User: What surface does this nanobody cover on its target, a carrier domain-containing protein from Nocardia?

Target: MTAAFVVGERVSEMFRRGLHVTEIDVDIPLLDYGLDSVRSAELVIELERAFGVEITDAEAAELYTARDVIDCVTTKMGHTGVGA

Starting nanobody: EVQLVESGGGVVQPGGSLRLSCAASGFTFSNYVMYWYRQAAGIERELIASIADDGSTYYVDSVKGRFTISRDNSENTMYLQMNSLRAEDTGLYYCAAVDARKGGFASVTDYWGQGTLVTVSS

Backbone model:
């Protein structure tokens, strides 16, 4: 399994649970599924804990879809603690 | 000052219909994703429908086919047509707005109305 596939499955489950929807299309804006400021902050915290990454406010402001989140997390996991 | 004012709630029998309105002011309405949420007694507020700034819509499964969200940007107003109402639809209905053009999902600035009460009872 690729890191992106594993991240994608976990992220999708987190958003289905957090947004109370049965399916997430990774290319549909997350705002379309209903967010408020509290729910969005909770999801960022959950992402950081689940994947052991740090997402700055500036980075989070650029994440519109589940695909954007998956790409962000996958990239950060590839950069963690290594000389590459 | 941003204001969202819901109206159109009331008492209706099962199988009946209601049309809710959300009048908005204090922001550029056409730039916002608009939402209807519902809160039944004793539970968290839940999303029921959204309509994006480009007009695309999303509905939760429990209201698909029965509810229609729409917007009129010239009147700064969003609507919810509710048909085939059930007792489970009883609750306080809120409109909400989020700026579709600023920030990602994690930088949400949301505005909320005060709610309009819908009661579905025999």
């Amino acid at each position: 399994m690729t890191a992106a596939f594993v991240v994608g499955e976990r992220v999708s489950e987190m958003f289905r649970r957090g947004l109370h929807v049965t399916e997430i299309d990774v290319d549909i804006p997350l705002l379309d599924y209903g967010l408020d400021s509290v729910r969005s902050a909770e999801l960022v915290i959950e992402l950081e804990r689940a994947f052991g990454v740090e997402i700055t406010d500036a980075e989070a402001a650029e994440l519109y879809t589940a695909r954007d989140v998956i790409d962000c997390v996958t990239t950060k996991m590839g950069h963690t603690g290594v000389g590459a | 000052e941003v204001q969202l004012v819901e109206s159109g709630g009331g008492v209706v029998q099962p199988g009946g219909s209601l049309r809710l309105s959300c009048a908005a002011s204090g922001f550029t309405f056409s730039n916002y994703v608009m939402y209807w949420y519902r809160q039944a007694a004793g539970i968290e507020r839940e999303l029921i429908a959204s309509i994006a700034d480009d007009g695309s819509t999303y509905y939760v499964d429990s209201v698909k086919g029965r509810f229609t969200i729409s917007r009129d940007n010239s009147e700064n107003t969003m609507y919810l047509q509710m048909n085939s109402l059930r007792a489970e639809d009883t609750g306080l209905y809120y409109c909400a707005a989020v700026d579709a053009r600023k920030g990602g999902f994690a930088s949400v600035t949301d505005y909320w109305g005060q709610g309009t009460l819908v009661t579905v009872s025999s």

Reply: It covers a patch of helices and loops, including the target's stretch from L31 to S40 and a hydrophobic pocket lined by L35, V44 and L63. The nanobody's F105, in CDR3, occupies that pocket, while its Y35 and Y58 lie against target G34 and Y33, respectively. Numbering is sequential along each chain and follows no antibody scheme. All structures and binding effects here are computed predictions, not experimental findings.

User: Taking that as the parent sequence, what does Y35T do in CDR1?

Reply: Predicted binding is reduced. The tyrosine hydrogen bonds to the backbone of target L31 and rests against target G34, whereas the mutant cannot be placed with confidence. Threonine keeps a hydroxyl but is probably too short to span the gap.

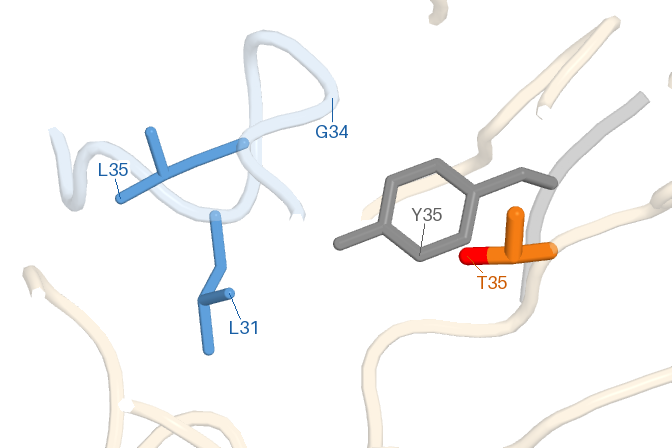
Y35T beside target L31, G34 and L35, with the old side chain gray, the new one orange and target residues blue. These views use one predicted model apiece and draw its polar contacts as dashes; the text counts only contacts that most of the models share.

User: What about S107G/D110L in CDR3?

Reply: The pair reduces predicted binding. In the parent sequence, S107 touches target A61, and D110 hydrogen bonds to target S37 while sitting near the like charge of target D36. The mutant has no reliable pose. Losing that bond or loosening the loop may outweigh any relief of repulsion, but the replacements cannot be judged separately.

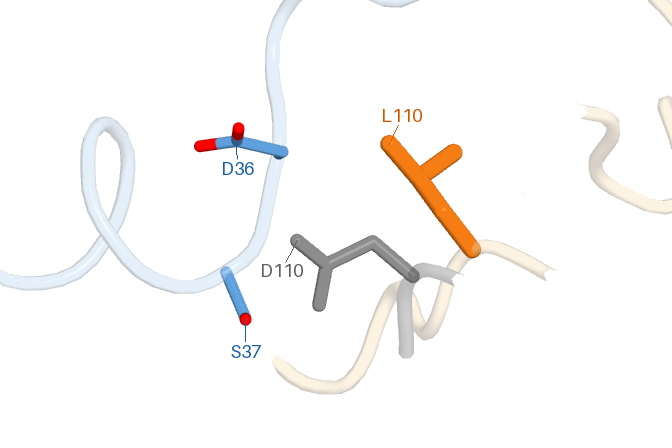
D110L with target D36 and S37.

User: How does F105L fare?

Reply: Predicted binding is improved, and this mutant becomes the parent sequence. Phenylalanine reaches target F15 and L47. Leucine gives those up, along with a hydrogen bond to target S40, but stays against target L35, S40, L43 and V44 and now meets L30 and A60. Its backbone bonds to that of target A60 as well as L63, suggesting that a smaller hydrophobic side chain lets the loop seat better.

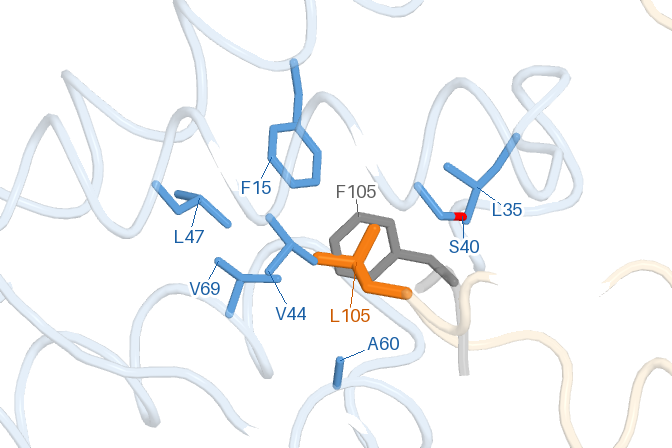
F105L among target F15, L35, S40, V44, L47, A60 and V69.

User: And R101V, in the same loop?

Reply: It leaves predicted binding essentially unchanged, so R101 stays. Arginine and valine both only graze target Y64. Elsewhere, binder Y35 gains contact with target L31 and binder V108 with target S40, to no evident benefit.

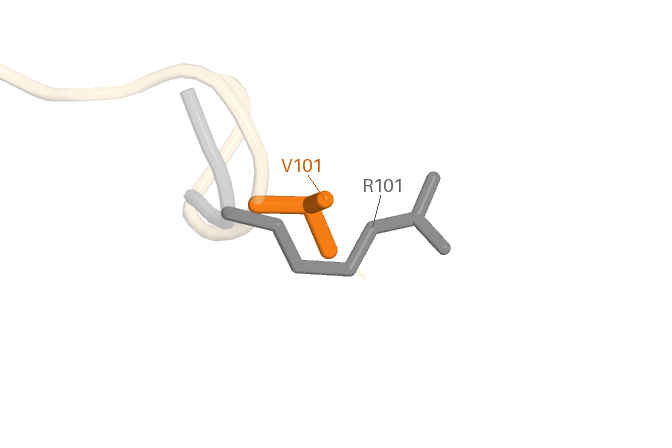
R101V, with no target residue near enough to be drawn.

User: What happens with S56L/T109I?

Reply: Predicted binding is greatly reduced. Beforehand, S56 in CDR2 just brushes target D32, and T109 in CDR3 has no lasting contact; afterward, no dependable complex emerges. Leucine may be a poor neighbor for a carboxylate, but such sparse contacts neither explain the size of the loss nor show which replacement causes it.

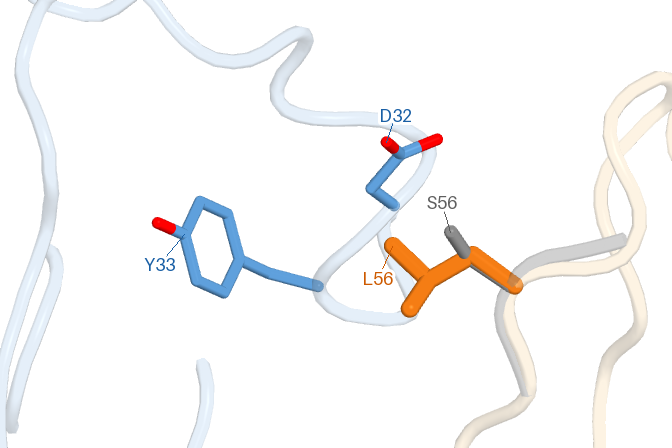
S56L near target D32 and Y33, with the mutant laid onto the pose of the parent sequence.

User: What does G103R do?

Reply: This replacement reduces predicted binding. The CDR3 glycine lightly touches target L31, L35 and Y64, and with arginine the nanobody's placement is uncertain. A long, charged side chain may be hard to accommodate beside these largely hydrophobic residues.

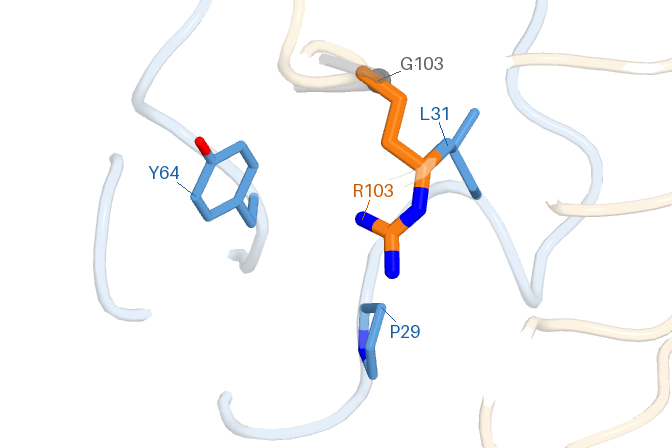
G103R with target P29, L31 and Y64.

User: And G104I, next door?

Reply: Predicted binding is sharply reduced. G104 skims target L35, A60, A61, L63 and Y64, and the mutant has no trustworthy pose. Branched isoleucine probably crowds this spot or prevents the backbone turn that presents binder L105 to the pocket.

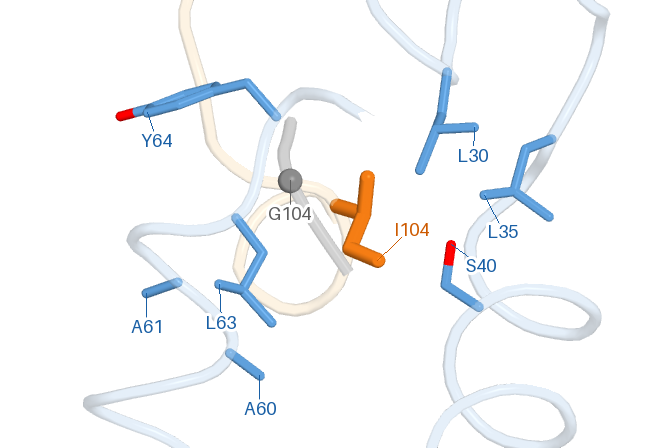
G104I among target L30, L35, S40, A60, A61, L63 and Y64.

User: What is the effect of D54A in CDR2?

Reply: Predicted binding is about the same. Neither aspartate nor alanine holds a steady contact with the target here, which fits the lack of effect. The parent sequence still carries only F105L.

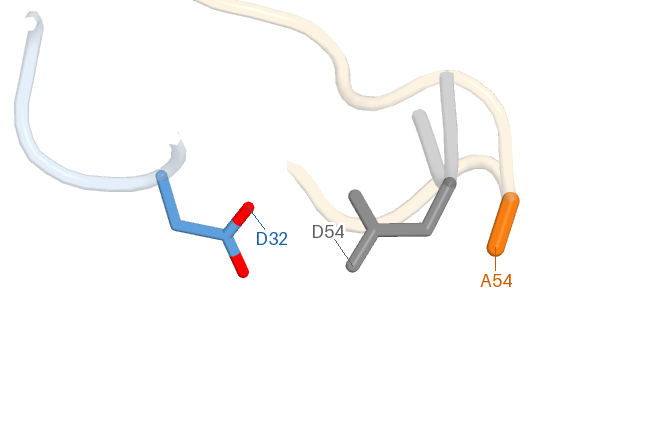
D54A with target D32.

User: How about Y58R, also in CDR2?

Reply: It strongly reduces predicted binding. The tyrosine lies against target Y33, while the arginine mutant cannot be positioned reliably. The likely cost is lost packing between aromatic residues, which a flexible, charged chain reproduces poorly.

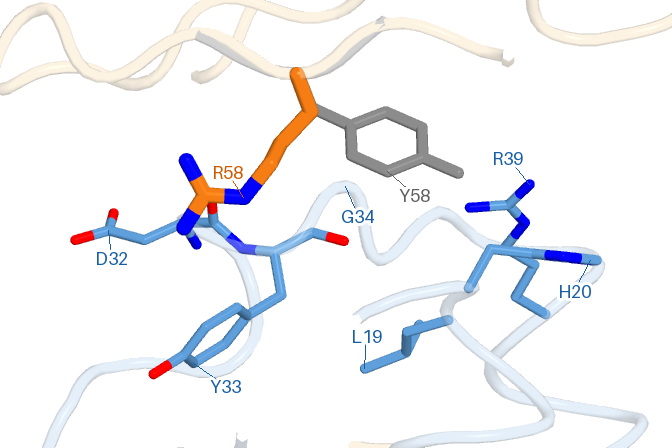
Y58R with target L19, H20, D32, Y33, G34 and R39, the mutant overlaid on the pose of the parent sequence.

User: What comes of K102N/S107F?

Reply: Predicted binding is greatly improved, and both replacements join the parent sequence. Binder position 102 only grazes target Y64, as lysine or asparagine. S107 has no steady contact in the F105L background, but phenylalanine there covers target L31, L35, D36 and S37. That added packing is a plausible source of the gain, although the pair does not isolate it. The gain comes despite binder D53 approaching the like charge of target D32.

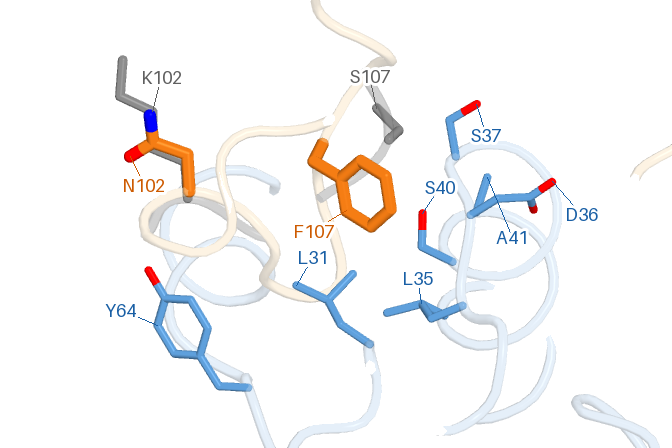
K102N/S107F with target L31, L35, D36, S37, S40, A41 and Y64.

User: What does A52G do in CDR2?

Reply: Predicted binding is greatly reduced. Alanine rests against target D32, and glycine loses that contact. A backbone hydrogen bond from binder L105 to target S40 appears but does not compensate. The methyl group may both fill a small space and keep CDR2 from becoming too flexible.

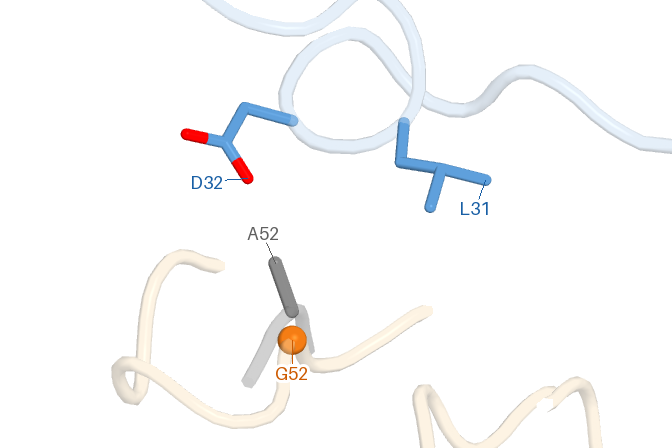
A52G beside target L31 and D32.

User: And F107L?

Reply: This mutant shows much improved predicted binding and becomes the parent sequence. Leucine keeps the contacts with target L35, D36 and S37 and lets go of L31. Meanwhile, the backbone of binder L105 bonds to target S40, and binder D53 is no longer close to target D32. Leucine seems to supply enough hydrophobic surface while letting its neighbors settle more comfortably.

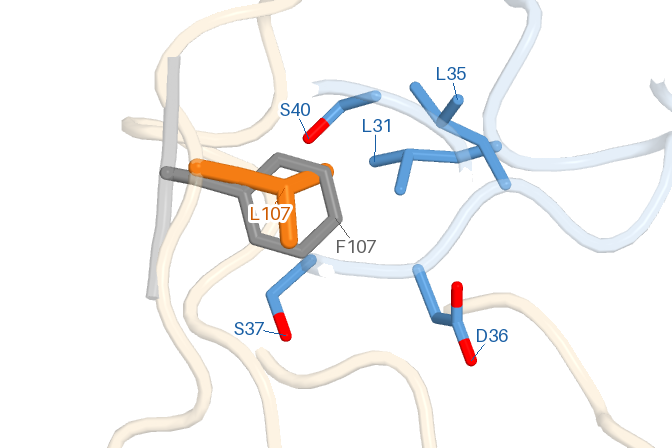
F107L with target L31, L35, D36, S37 and S40.

User: What does L105F do in this background?

Reply: Restoring phenylalanine greatly reduces predicted binding. The ring reaches target F15, L30, L43 and V69, but leucine's contact with target L35 and its backbone hydrogen bonds to target S40 and A60 disappear. Binder Y35 also loses its packing with target L35, as does framework Y37 with target D36. As in the earlier comparison at this position, reaching deeper appears to come at the expense of the surrounding fit.

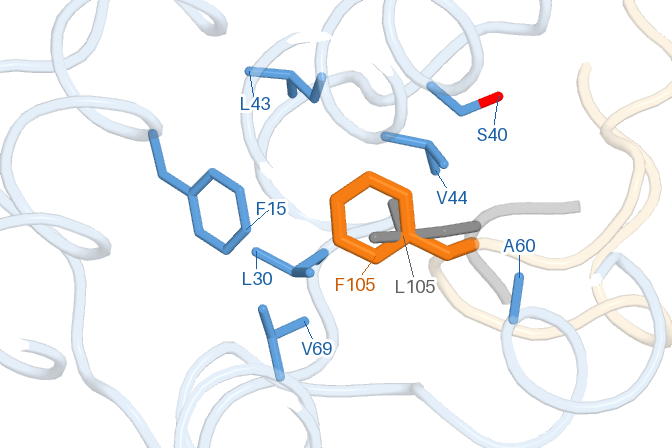
L105F among target F15, L30, S40, L43, V44, A60 and V69.

User: How does V33N/Y58R compare with the parent sequence?

Reply: Its predicted binding is far reduced. V33 in CDR1 sits against target L31, whereas asparagine hardly reaches target L31 and D32. Binder Y58 by now contacts target V21, Y33, G34 and R39, hydrogen bonding to R39 and the L19 backbone; arginine lies only against target D32 and Y33. The nanobody shifts, its Y35 moving from target L35 and D36 to L31 and G34. Y58R is already unfavorable alone in an earlier background, so the share due to V33N is unclear.

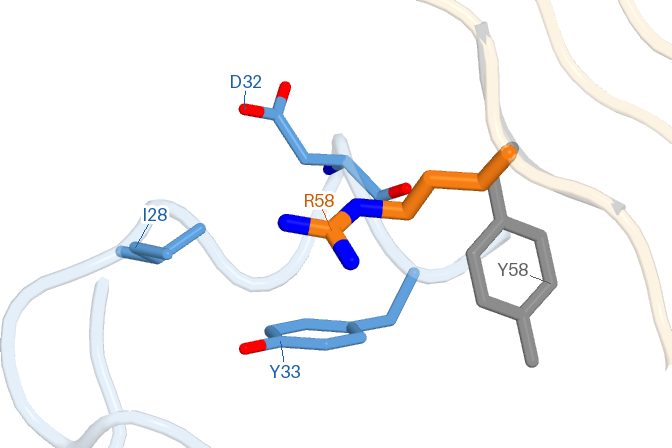
Y58R with target I28, D32 and Y33, the old binder laid onto the new pose.

User: What about D54G?

Reply: Predicted binding is effectively unchanged, and D54 is kept. In the current parent sequence, this aspartate lies near the like charge of target D32. Glycine removes that pairing and makes no steady contact, so the repulsion presumably costs little.

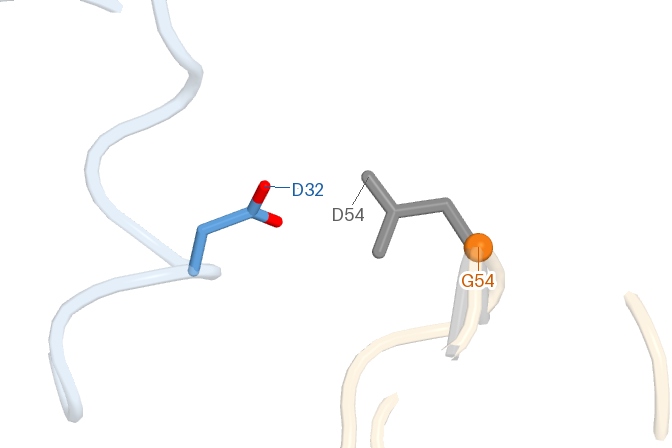
D54G with target D32.

User: What happens with L107K?

Reply: Lysine reduces predicted binding severely. Leucine's contacts with target L35, D36 and S37 vanish, and lysine finds no stable partner, even in the acidic D36. The pose shifts, with binder Y35 again sliding toward target L31 and G34. This site appears to reward nonpolar packing over a potentially complementary charge.

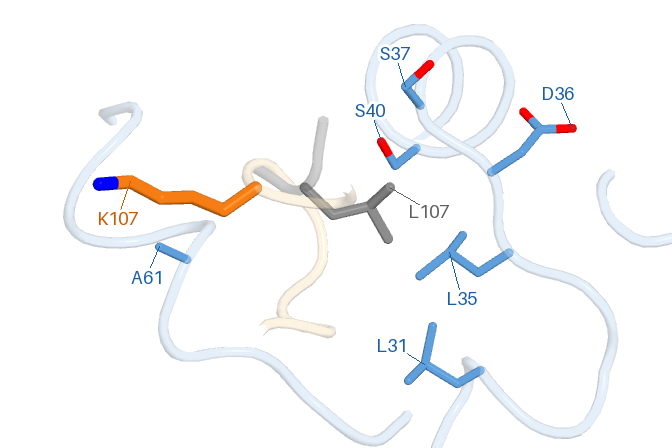
L107K with target L31, L35, D36, S37, S40 and A61.

User: And D54N?

Reply: There is no appreciable change in predicted binding, so the parent sequence stands. Asparagine turns the like-charge pairing with target D32 into a hydrogen bond. That bond may add little because water can satisfy the same groups.

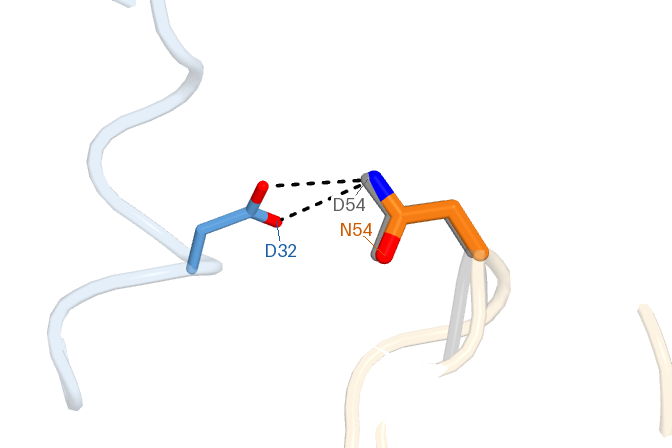
D54N with target D32.

User: What does N102Y do?

Reply: Predicted binding is greatly reduced. Asparagine makes only glancing contact with target Y64, and tyrosine has no persistent contact. Binder Y35 trades its hydrogen bond to the backbone of target L35 for one to L31, and binder Y37 bonds to the backbone of target G34. The local contacts do not explain the loss, though the ring might reshape CDR3.

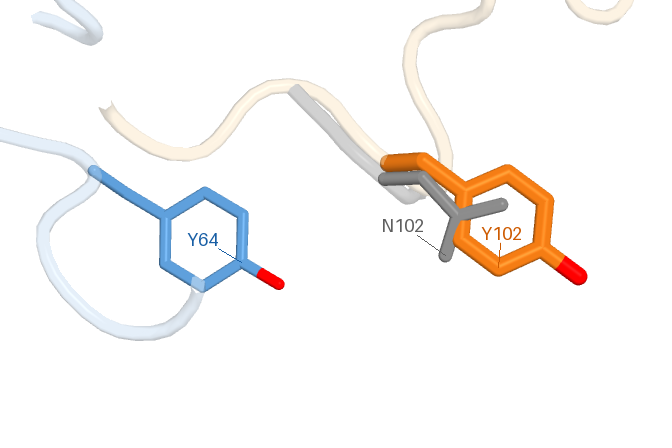
N102Y with target Y64.

User: How does D54S/T109G fare?

Reply: Together they sharply reduce predicted binding. D54 is near target D32 and T109 brushes target S37, but neither new residue holds a contact. Binder Y35, Y37 and Y58 lose packing with target L35, D36 and R39, respectively, although binder L105 gains target L30 and binder D110 bonds to target S37. Since other replacements at position 54 are neutral, a loosening of CDR3 by T109G is the likelier cause, but no mutant isolates it.

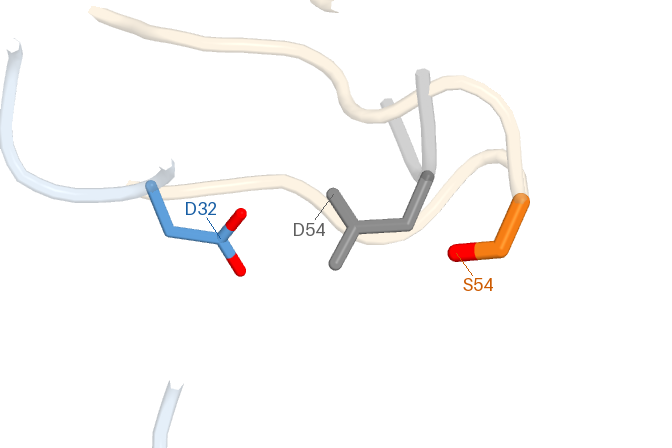
D54S with target D32.

User: Which design comes out best overall?

Reply: The one carrying K102N/F105L/S107L, whose predicted binding is greatly improved over the start and whose interface is modelled with confidence.

Its sequence is: EVQLVESGGGVVQPGGSLRLSCAASGFTFSNYVMYWYRQAAGIERELIASIADDGSTYYVDSVKGRFTISRDNSENTMYLQMNSLRAEDTGLYYCAAVDARNGGLALVTDYWGQGTLVTVSS

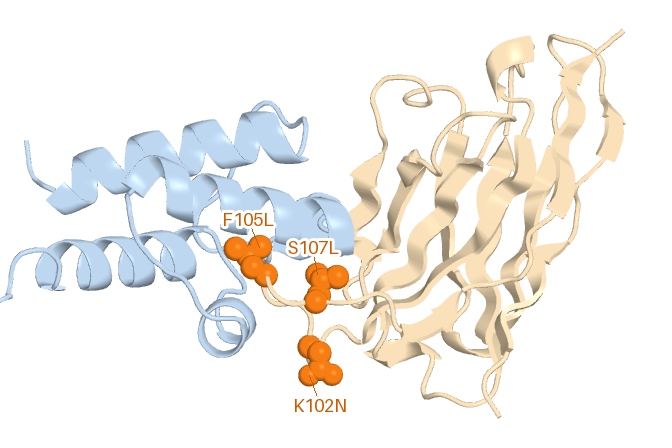
The whole final complex, with the target pale blue, the binder pale orange and the side chains that differ from the start as orange spheres.

User: What does this target want from a binder?

Reply: The predictions favor medium-sized aliphatic side chains at binder positions 105 and 107. L105 fits among target L35, V44, A60 and L63 while its backbone hydrogen bonds to the pocket's rim, and L107 covers target L35 through S37. Leucine outperforms phenylalanine at both, even though the ring touches more of the target.

They also favor tyrosine at binder positions 35 and 58, where it combines packing with hydrogen bonding, around target L35 for the first and target L19, Y33 and R39 for the second. Framework Y37 does likewise at target D36, though it is never varied. In support, the preferred binder keeps small residues at A52, G103 and G104, along with N102 and, less certainly, T109. Position 54 tolerates alanine, glycine or asparagine without benefit.

The predictions argue against positive charge at binder positions 58 and 107, bulk at 103 and 104, tyrosine at 102, and trimming the side chains at 35 or 52. Even CDR3 residues that scarcely meet the target call for care, probably because they shape the loop that holds both leucines in place.